# Nanobody contacts on a YdaS/YdaT antitoxin

The nanobody covered a surface of helices and loops in the C-terminal half of a YdaS/YdaT antitoxin from Comamonadaceae, where charged side chains lay beside exposed hydrophobic ones. All structures and binding effects described here were computed, and none was measured.

Target sequence: MTTATTEDDKASMKDVAIKAIKLLGGPVEAQRKVQAPTYQSVQSWASNGVPPRYCIRVSELTGIRLDELRPNDWDRYWIAPSAAQPKEASNV

Starting nanobody: QVQLVESGGGLVQAGGSLRLSCAASGFTGIIQIMAWYRQAPGKEREWVAAIAMYSGSAKYADSVKGRFTISRDNAKNTVYLQMNSLKPEDTAVYYCYVLSARQYWGQGTQVTVSA

Folding the sequences together gives this model.
Amino acid sequence: MTTATTEDDKASMKDVAIKAIKLLGGPVEAQRKVQAPTYQSVQSWASNGVPPRYCIRVSELTGIRLDELRPNDWDRYWIAPSAAQPKEASNV
Amino acid sequence: QVQLVESGGGLVQAGGSLRLSCAASGFTGIIQIMAWYRQAPGKEREWVAAIAMYSGSAKYADSVKGRFTISRDNAKNTVYLQMNSLKPEDTAVYYCYVLSARQYWGQGTQVTVSA
Repeated sequence: MTTATTEDDKASMKDVAIKAIKLLGGPVEAQRKVQAPTYQSVQSWASNGVPPRYCIRVSELTGIRLDELRPNDWDRYWIAPSAAQPKEASNV
Repeated sequence: QVQLVESGGGLVQAGGSLRLSCAASGFTGIIQIMAWYRQAPGKEREWVAAIAMYSGSAKYADSVKGRFTISRDNAKNTVYLQMNSLKPEDTAVYYCYVLSARQYWGQGTQVTVSA
């Protein structure tokens, strides 16, 4: 019936990040619990999703699964990258 | 303690099928992702397929798309790899992978596909 949509995986990721921050006790408490550099960086999760490096800790603390936190790219960060990745730029 | 028990490997002729299983036990945390990797002689270990254990969402390497299917049974913390239309280049040791708080690897099961 409905048109095929790219169903809002990005919007879902933002909503899940907001939920995660709330479950952690707000941005200041979330910062402390995951040891993020600033509470402002935690606030940015509402726009960008929970960054991959915090996802396991967030999942442990909240019960939210990795593929909920990052539904489109959970396979990129916690399993070996596929051959489709270009040569990684050096961080020199 | 954490255990990964792989089974289902063996010798099969090209065009044949095998079904691999990996049962995970002893985990105290969330099992997030289970996956299969393989390593052929003289090559690096490569990813084959992965499944998010809660949602059942699956991803595949290009080389196996359409031929292999990963599935899971959450009640048993078990992942399966149905391998169809097998080719000699699929010959490898297949390793179970589990992501929980950290990464865990099985001991591997040999799959040999003869021409």

Numbering is sequential along each chain and follows no antibody scheme. Initially, the binder's CDR1 faced target S59, G63, R65 and L66, and CDR2 lay along target R65, D67, W74 and D75. CDR3 and the framework met the target's W78–A80 loop. Each candidate was made from the running best and compared with it.

## The CDR loops around target L66 and W78

The first candidate combined A52F and Y54R in CDR2 with Y97W in CDR3. A52 had touched target D67 and W74, and Y54 target R65, while Y97 had hydrogen-bonded to the target W78 backbone and rested against I79. Predicted affinity fell sharply, and the candidate was dropped. No reliable pose emerged. Crowding or repulsion from target R65 may have contributed, but no single change could be blamed.

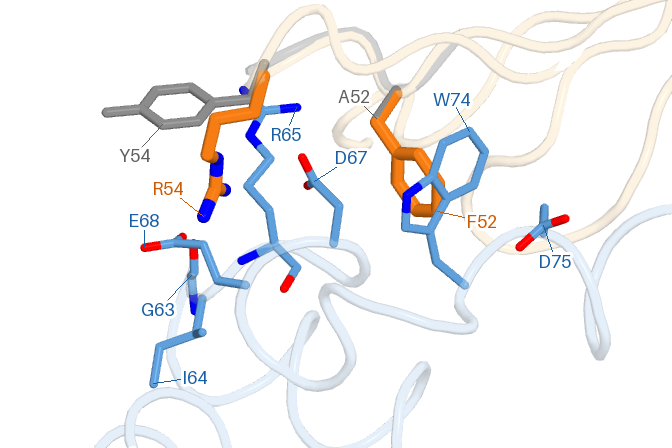
A52F and Y54R laid onto the earlier pose near target R65, D67 and W74, with old side chains gray, new ones orange and target residues blue. Each close-up shows one of several predicted models, with close polar atoms joined by dashes; some don't hold up in repeat predictions, and the text doesn't count them.

Y97I alone removed the ring and hydroxyl from the position that had met target W78 and I79. The candidate ranked better and became the running best. Isoleucine only grazed target I79, but the binder shifted: its Y37 gained contacts with target I79 and P81, and its Q32 with target R65. The benefit probably came from this repositioning.

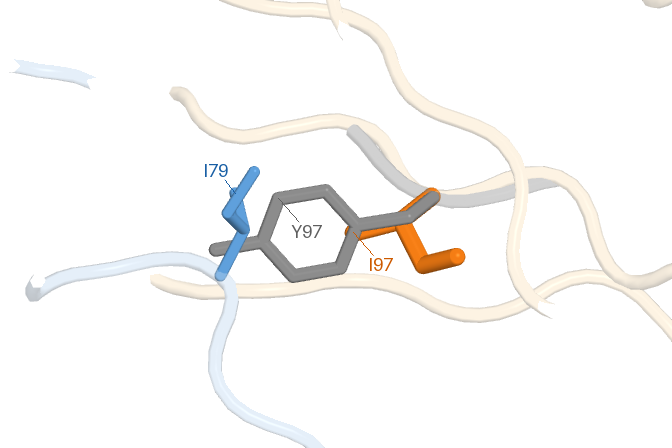
Y97I beside target I79, with the old binder laid onto the new pose.

Q32S shortened a CDR1 side chain that had hydrogen-bonded to target S59 and the L66 backbone. It was predicted to be severely damaging and was not kept. Serine retained the L66 bond but lost S59, the pose moved, and binder S55 lost its bond to target D67. Glutamine's reach appeared to matter.

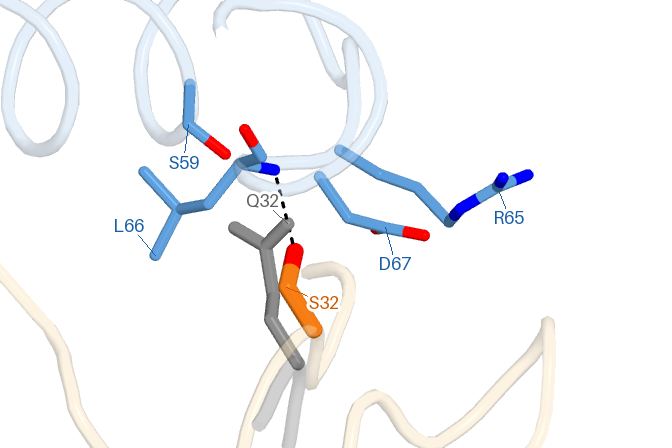
Q32S with target S59, R65, L66 and D67.

L99F enlarged a CDR3 residue lying against target L66 and W78. Predicted affinity was essentially unchanged, so leucine stayed. The ring also reached target I56, but that extra hydrophobic contact brought no evident benefit.

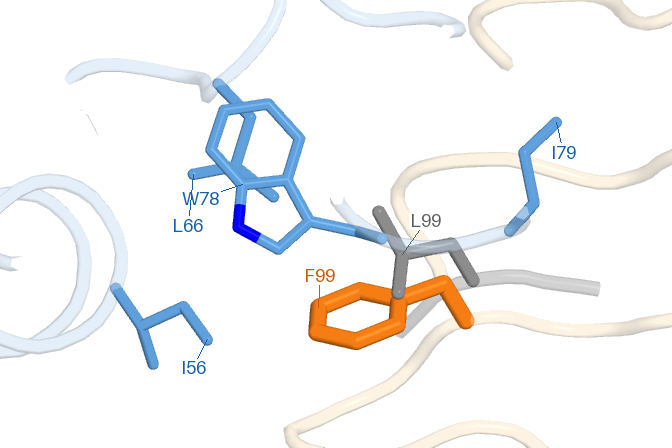
L99F with target I56, L66, W78 and I79.

S55T added a methyl group to the CDR2 serine that hydrogen-bonded to target D67. The candidate ranked far worse and was discarded. Threonine lost the bond and only brushed target R65 and D67, suggesting that a branched side chain fitted poorly in this arrangement of the loop.

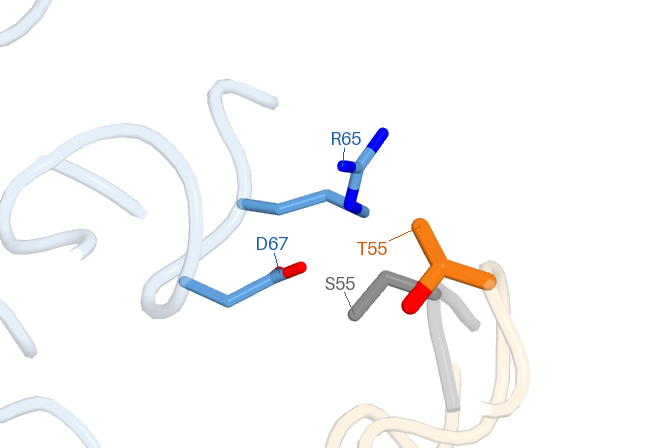
S55T beside target R65 and D67.

## CDR2 and the hydrophobic patch

The next candidate combined A52G, Y54G and L99F. A52 had contacted target D67 and W74, Y54 target R65, and L99 target L66 and W78. Predicted affinity increased, and all three changes were carried forward. In a shifted pose, the backbones of binder G54 and S55 both hydrogen-bonded to target D67, and F99 reached target I56. Since L99F alone had been neutral, the glycines probably helped by letting the loop settle around the aspartate, although their effects were not separated.

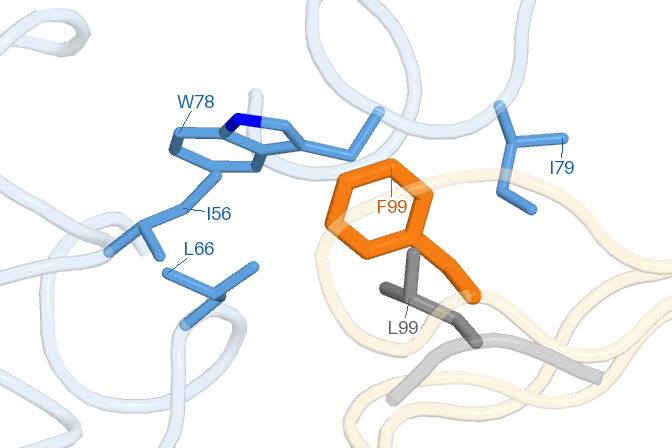
L99F in the combined candidate, with target I56, L66, W78 and I79.

S55T was then tested in this background, where serine bonded to target D67 through both backbone and side chain. It was predicted to be tolerated, without a gain, and serine stayed. Threonine kept both bonds and also touched target E68. The glycine-containing loop apparently accommodated a methyl group that the earlier loop could not.

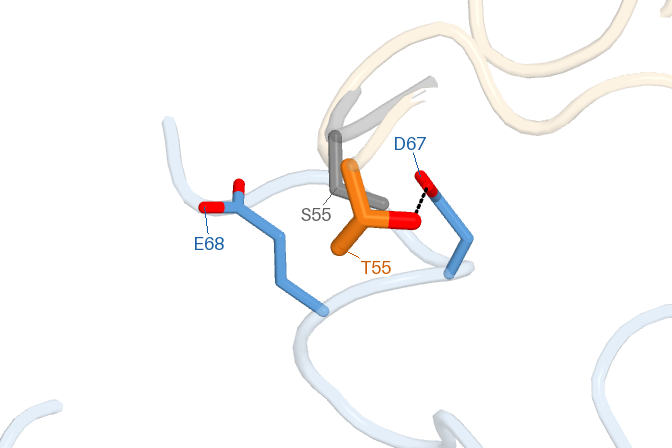
S55T beside target D67 and E68.

F99L restored leucine where the ring had contacted target I56, L66 and W78. The candidate ranked about the same, and F99 remained. Leucine touched only target W78, while binder W47 gained contacts with target I79 and P81. This further suggested that the earlier gain had come from CDR2.

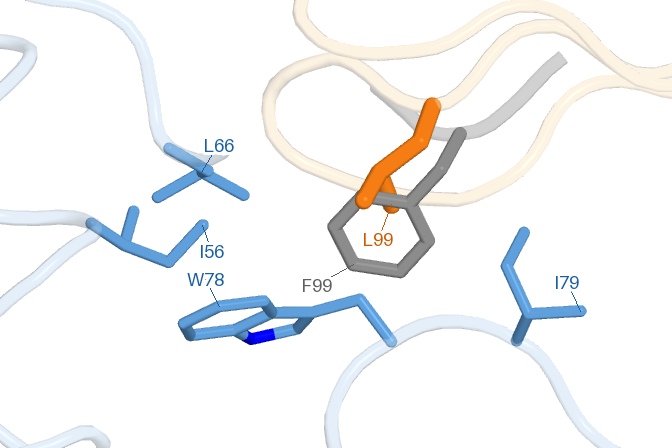
F99L with target I56, L66, W78 and I79.

## CDR3 and the target's tail

R102P replaced a CDR3 arginine that had no persistent target contact. Predicted affinity held level, and the change was not adopted. Proline made no lasting contact either, consistent with a position outside the interface.

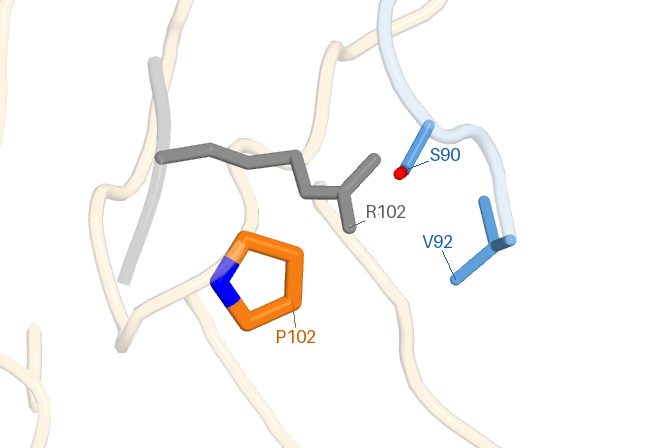
R102P with target S90 and V92.

Q103D put a negative charge on a residue that had only skimmed target W78, I79, A80 and P86. It was predicted to be tolerated but was not retained. Aspartate made no steady contact, and the salt bridge between binder K59 and target D75 disappeared. Neither loss appeared decisive.

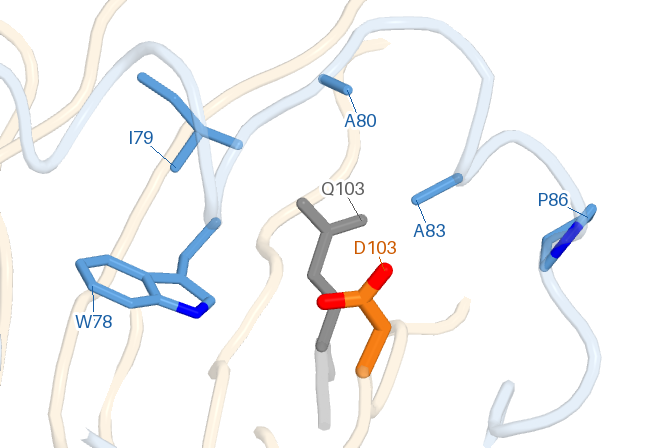
Q103D with target W78, I79, A80, A83 and P86.

## CDR2 beside the acidic residues

G54D added a carboxylate where glycine had bonded to target D67 through its backbone. The change was predicted to impair binding, so glycine stayed. The bond survived and aspartate touched target R65, but its charge sat close to target D67 and E68. Repulsion probably outweighed the added contact.

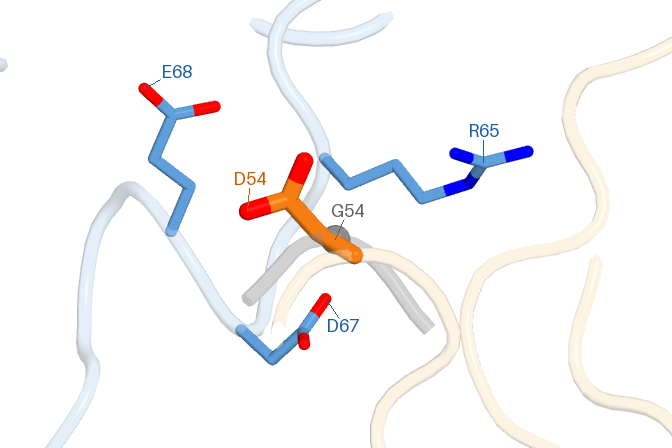
G54D with target R65, D67 and E68.

A50D replaced a small CDR2 side chain resting against target W74. Predicted affinity decreased steeply, and the candidate was set aside. The complex could not be modelled with confidence. A likely cause was the cost of burying a charge against tryptophan, near acidic target D75.

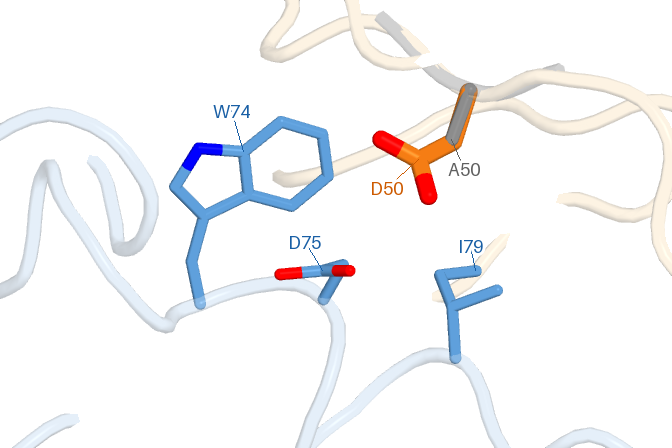
A50D laid onto the earlier pose, with target W74, D75 and I79.

## The tryptophans and the S59 helix

I97Y returned tyrosine to a position where isoleucine now lacked any steady target contact. It was predicted to be advantageous and entered the running best. Tyrosine again bonded to the target W78 backbone and lay against I79, while binder I33 gained contact with target W78 and binder W47 with target I79. The preference at position 97 had thus reversed, probably because the remodelled CDR2 seated the binder differently.

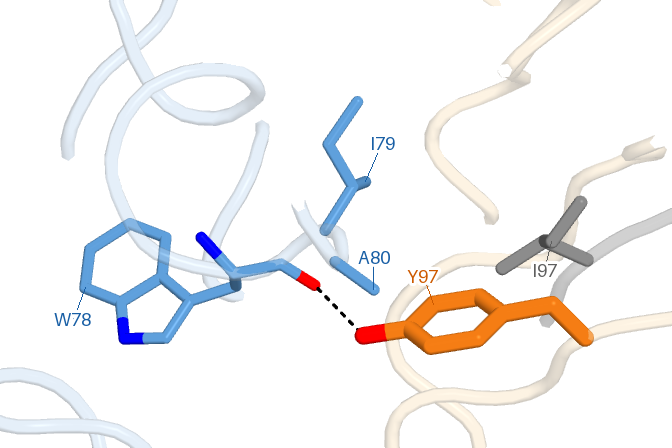
I97Y with target W78, I79 and A80.

I51V trimmed a CDR2 residue in marginal contact with target W74. The ranking hardly moved, and isoleucine was kept. Valine made the same faint contact, so the missing carbon seemed unimportant.

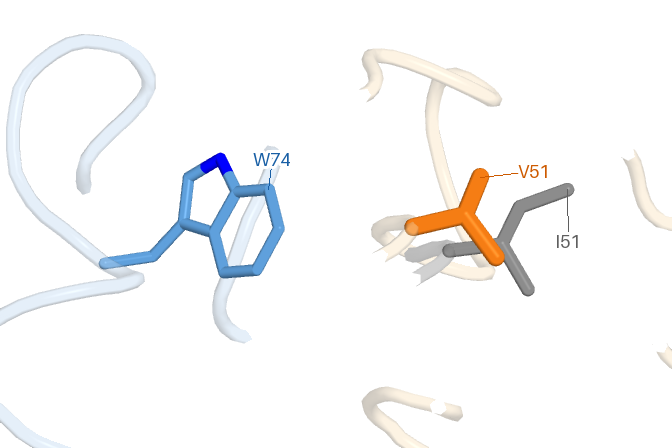
I51V beside target W74.

Q32L put a similarly sized nonpolar group in place of the amide that bonded to target S59 and the L66 backbone. Predicted affinity fell heavily, and glutamine stayed. Leucine lay against target S59, R65 and L66 but could form neither bond, and binder K59 lost its links to target N72 and D75. Together with Q32S, this implied a need for both length and polarity.

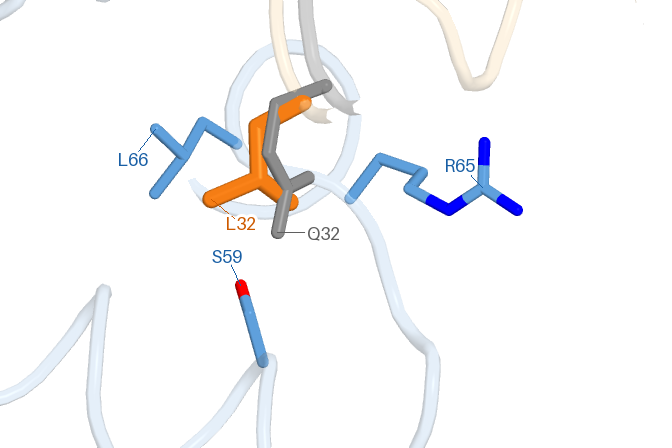
Q32L with target S59, R65 and L66.

Y97F removed the hydroxyl from the tyrosine that bonded to the target W78 backbone and contacted I79. The candidate ranked about level and was not adopted. Phenylalanine lost the bond but still lay against target I79, suggesting that the ring supplied most of tyrosine's benefit.

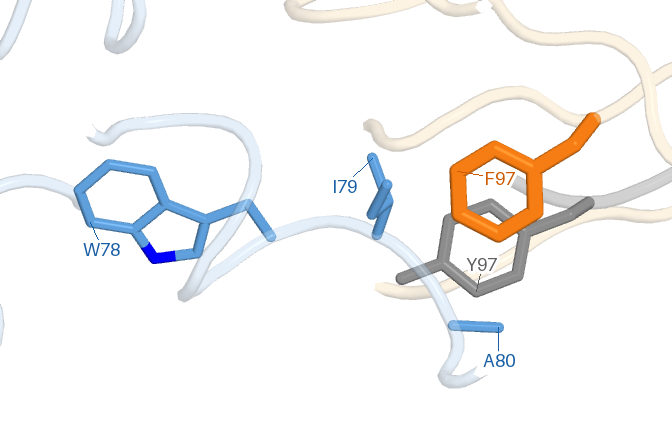
Y97F with target W78, I79 and A80.

Q103D was tested where glutamine now rested against target A80. Predicted affinity was again little changed, and glutamine remained. Aspartate lost that contact, while binder Y97 moved its hydrogen bond from the target W78 backbone to that of A80. This edge of the interface seemed adaptable.

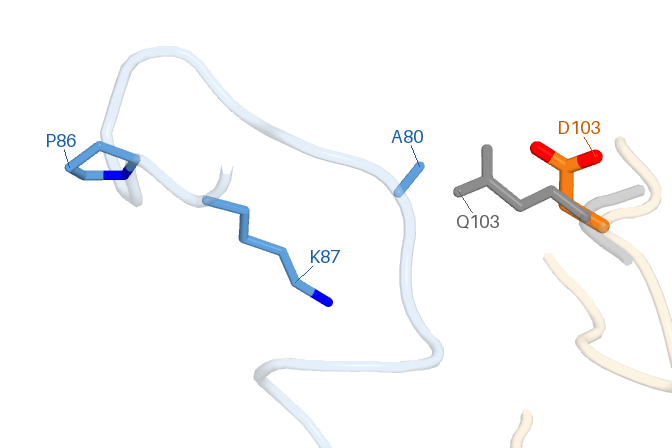
Q103D with target A80, P86 and K87.

## The whole interface

The overall best design carried A52G, Y54G and L99F, with the original tyrosine restored at position 97. It ranked far better than the start, and its interface was predicted with confidence.

Final nanobody: QVQLVESGGGLVQAGGSLRLSCAASGFTGIIQIMAWYRQAPGKEREWVAAIGMGSGSAKYADSVKGRFTISRDNAKNTVYLQMNSLKPEDTAVYYCYVFSARQYWGQGTQVTVSA

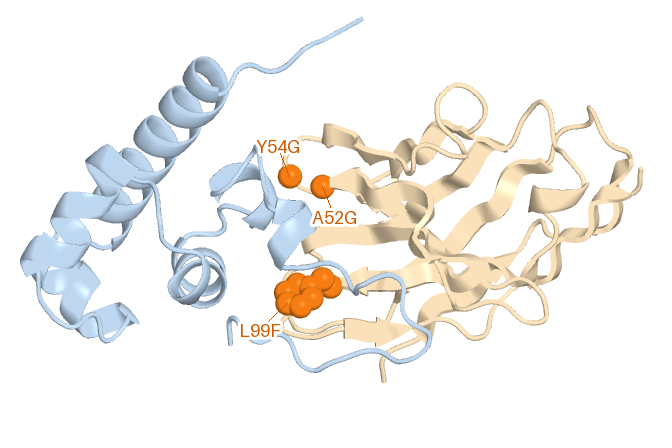
The final complex, with the target pale blue, the binder pale orange and side chains that differ from the start as orange spheres.

The predictions favored two polar anchors. One was glutamine at binder position 32, bridging target S59 and the L66 backbone. The other was a compact CDR2, with glycines at 52 and 54 and a small hydroxyl side chain at 55, offering backbone and side-chain hydrogen bonds to target D67. Threonine suited position 55 only in the glycine-containing background.

On the hydrophobic surface, the predictions favored alanine over aspartate at binder position 50, against target W74, and either leucine or phenylalanine at 99, against target W78. Once CDR2 was remodelled, they favored an aromatic ring at 97, against target I79. Binder I33, Y37, W47 and K59 also contributed contacts but were not varied, and positions 51, 102 and 103 tolerated the changes tried.

The predictions argued against a short or nonpolar side chain at binder position 32 and against negative charge at 50 or 54. Bulkier replacements at 52 and 97 with a positive charge at 54 were also disfavored, although they were tested only together.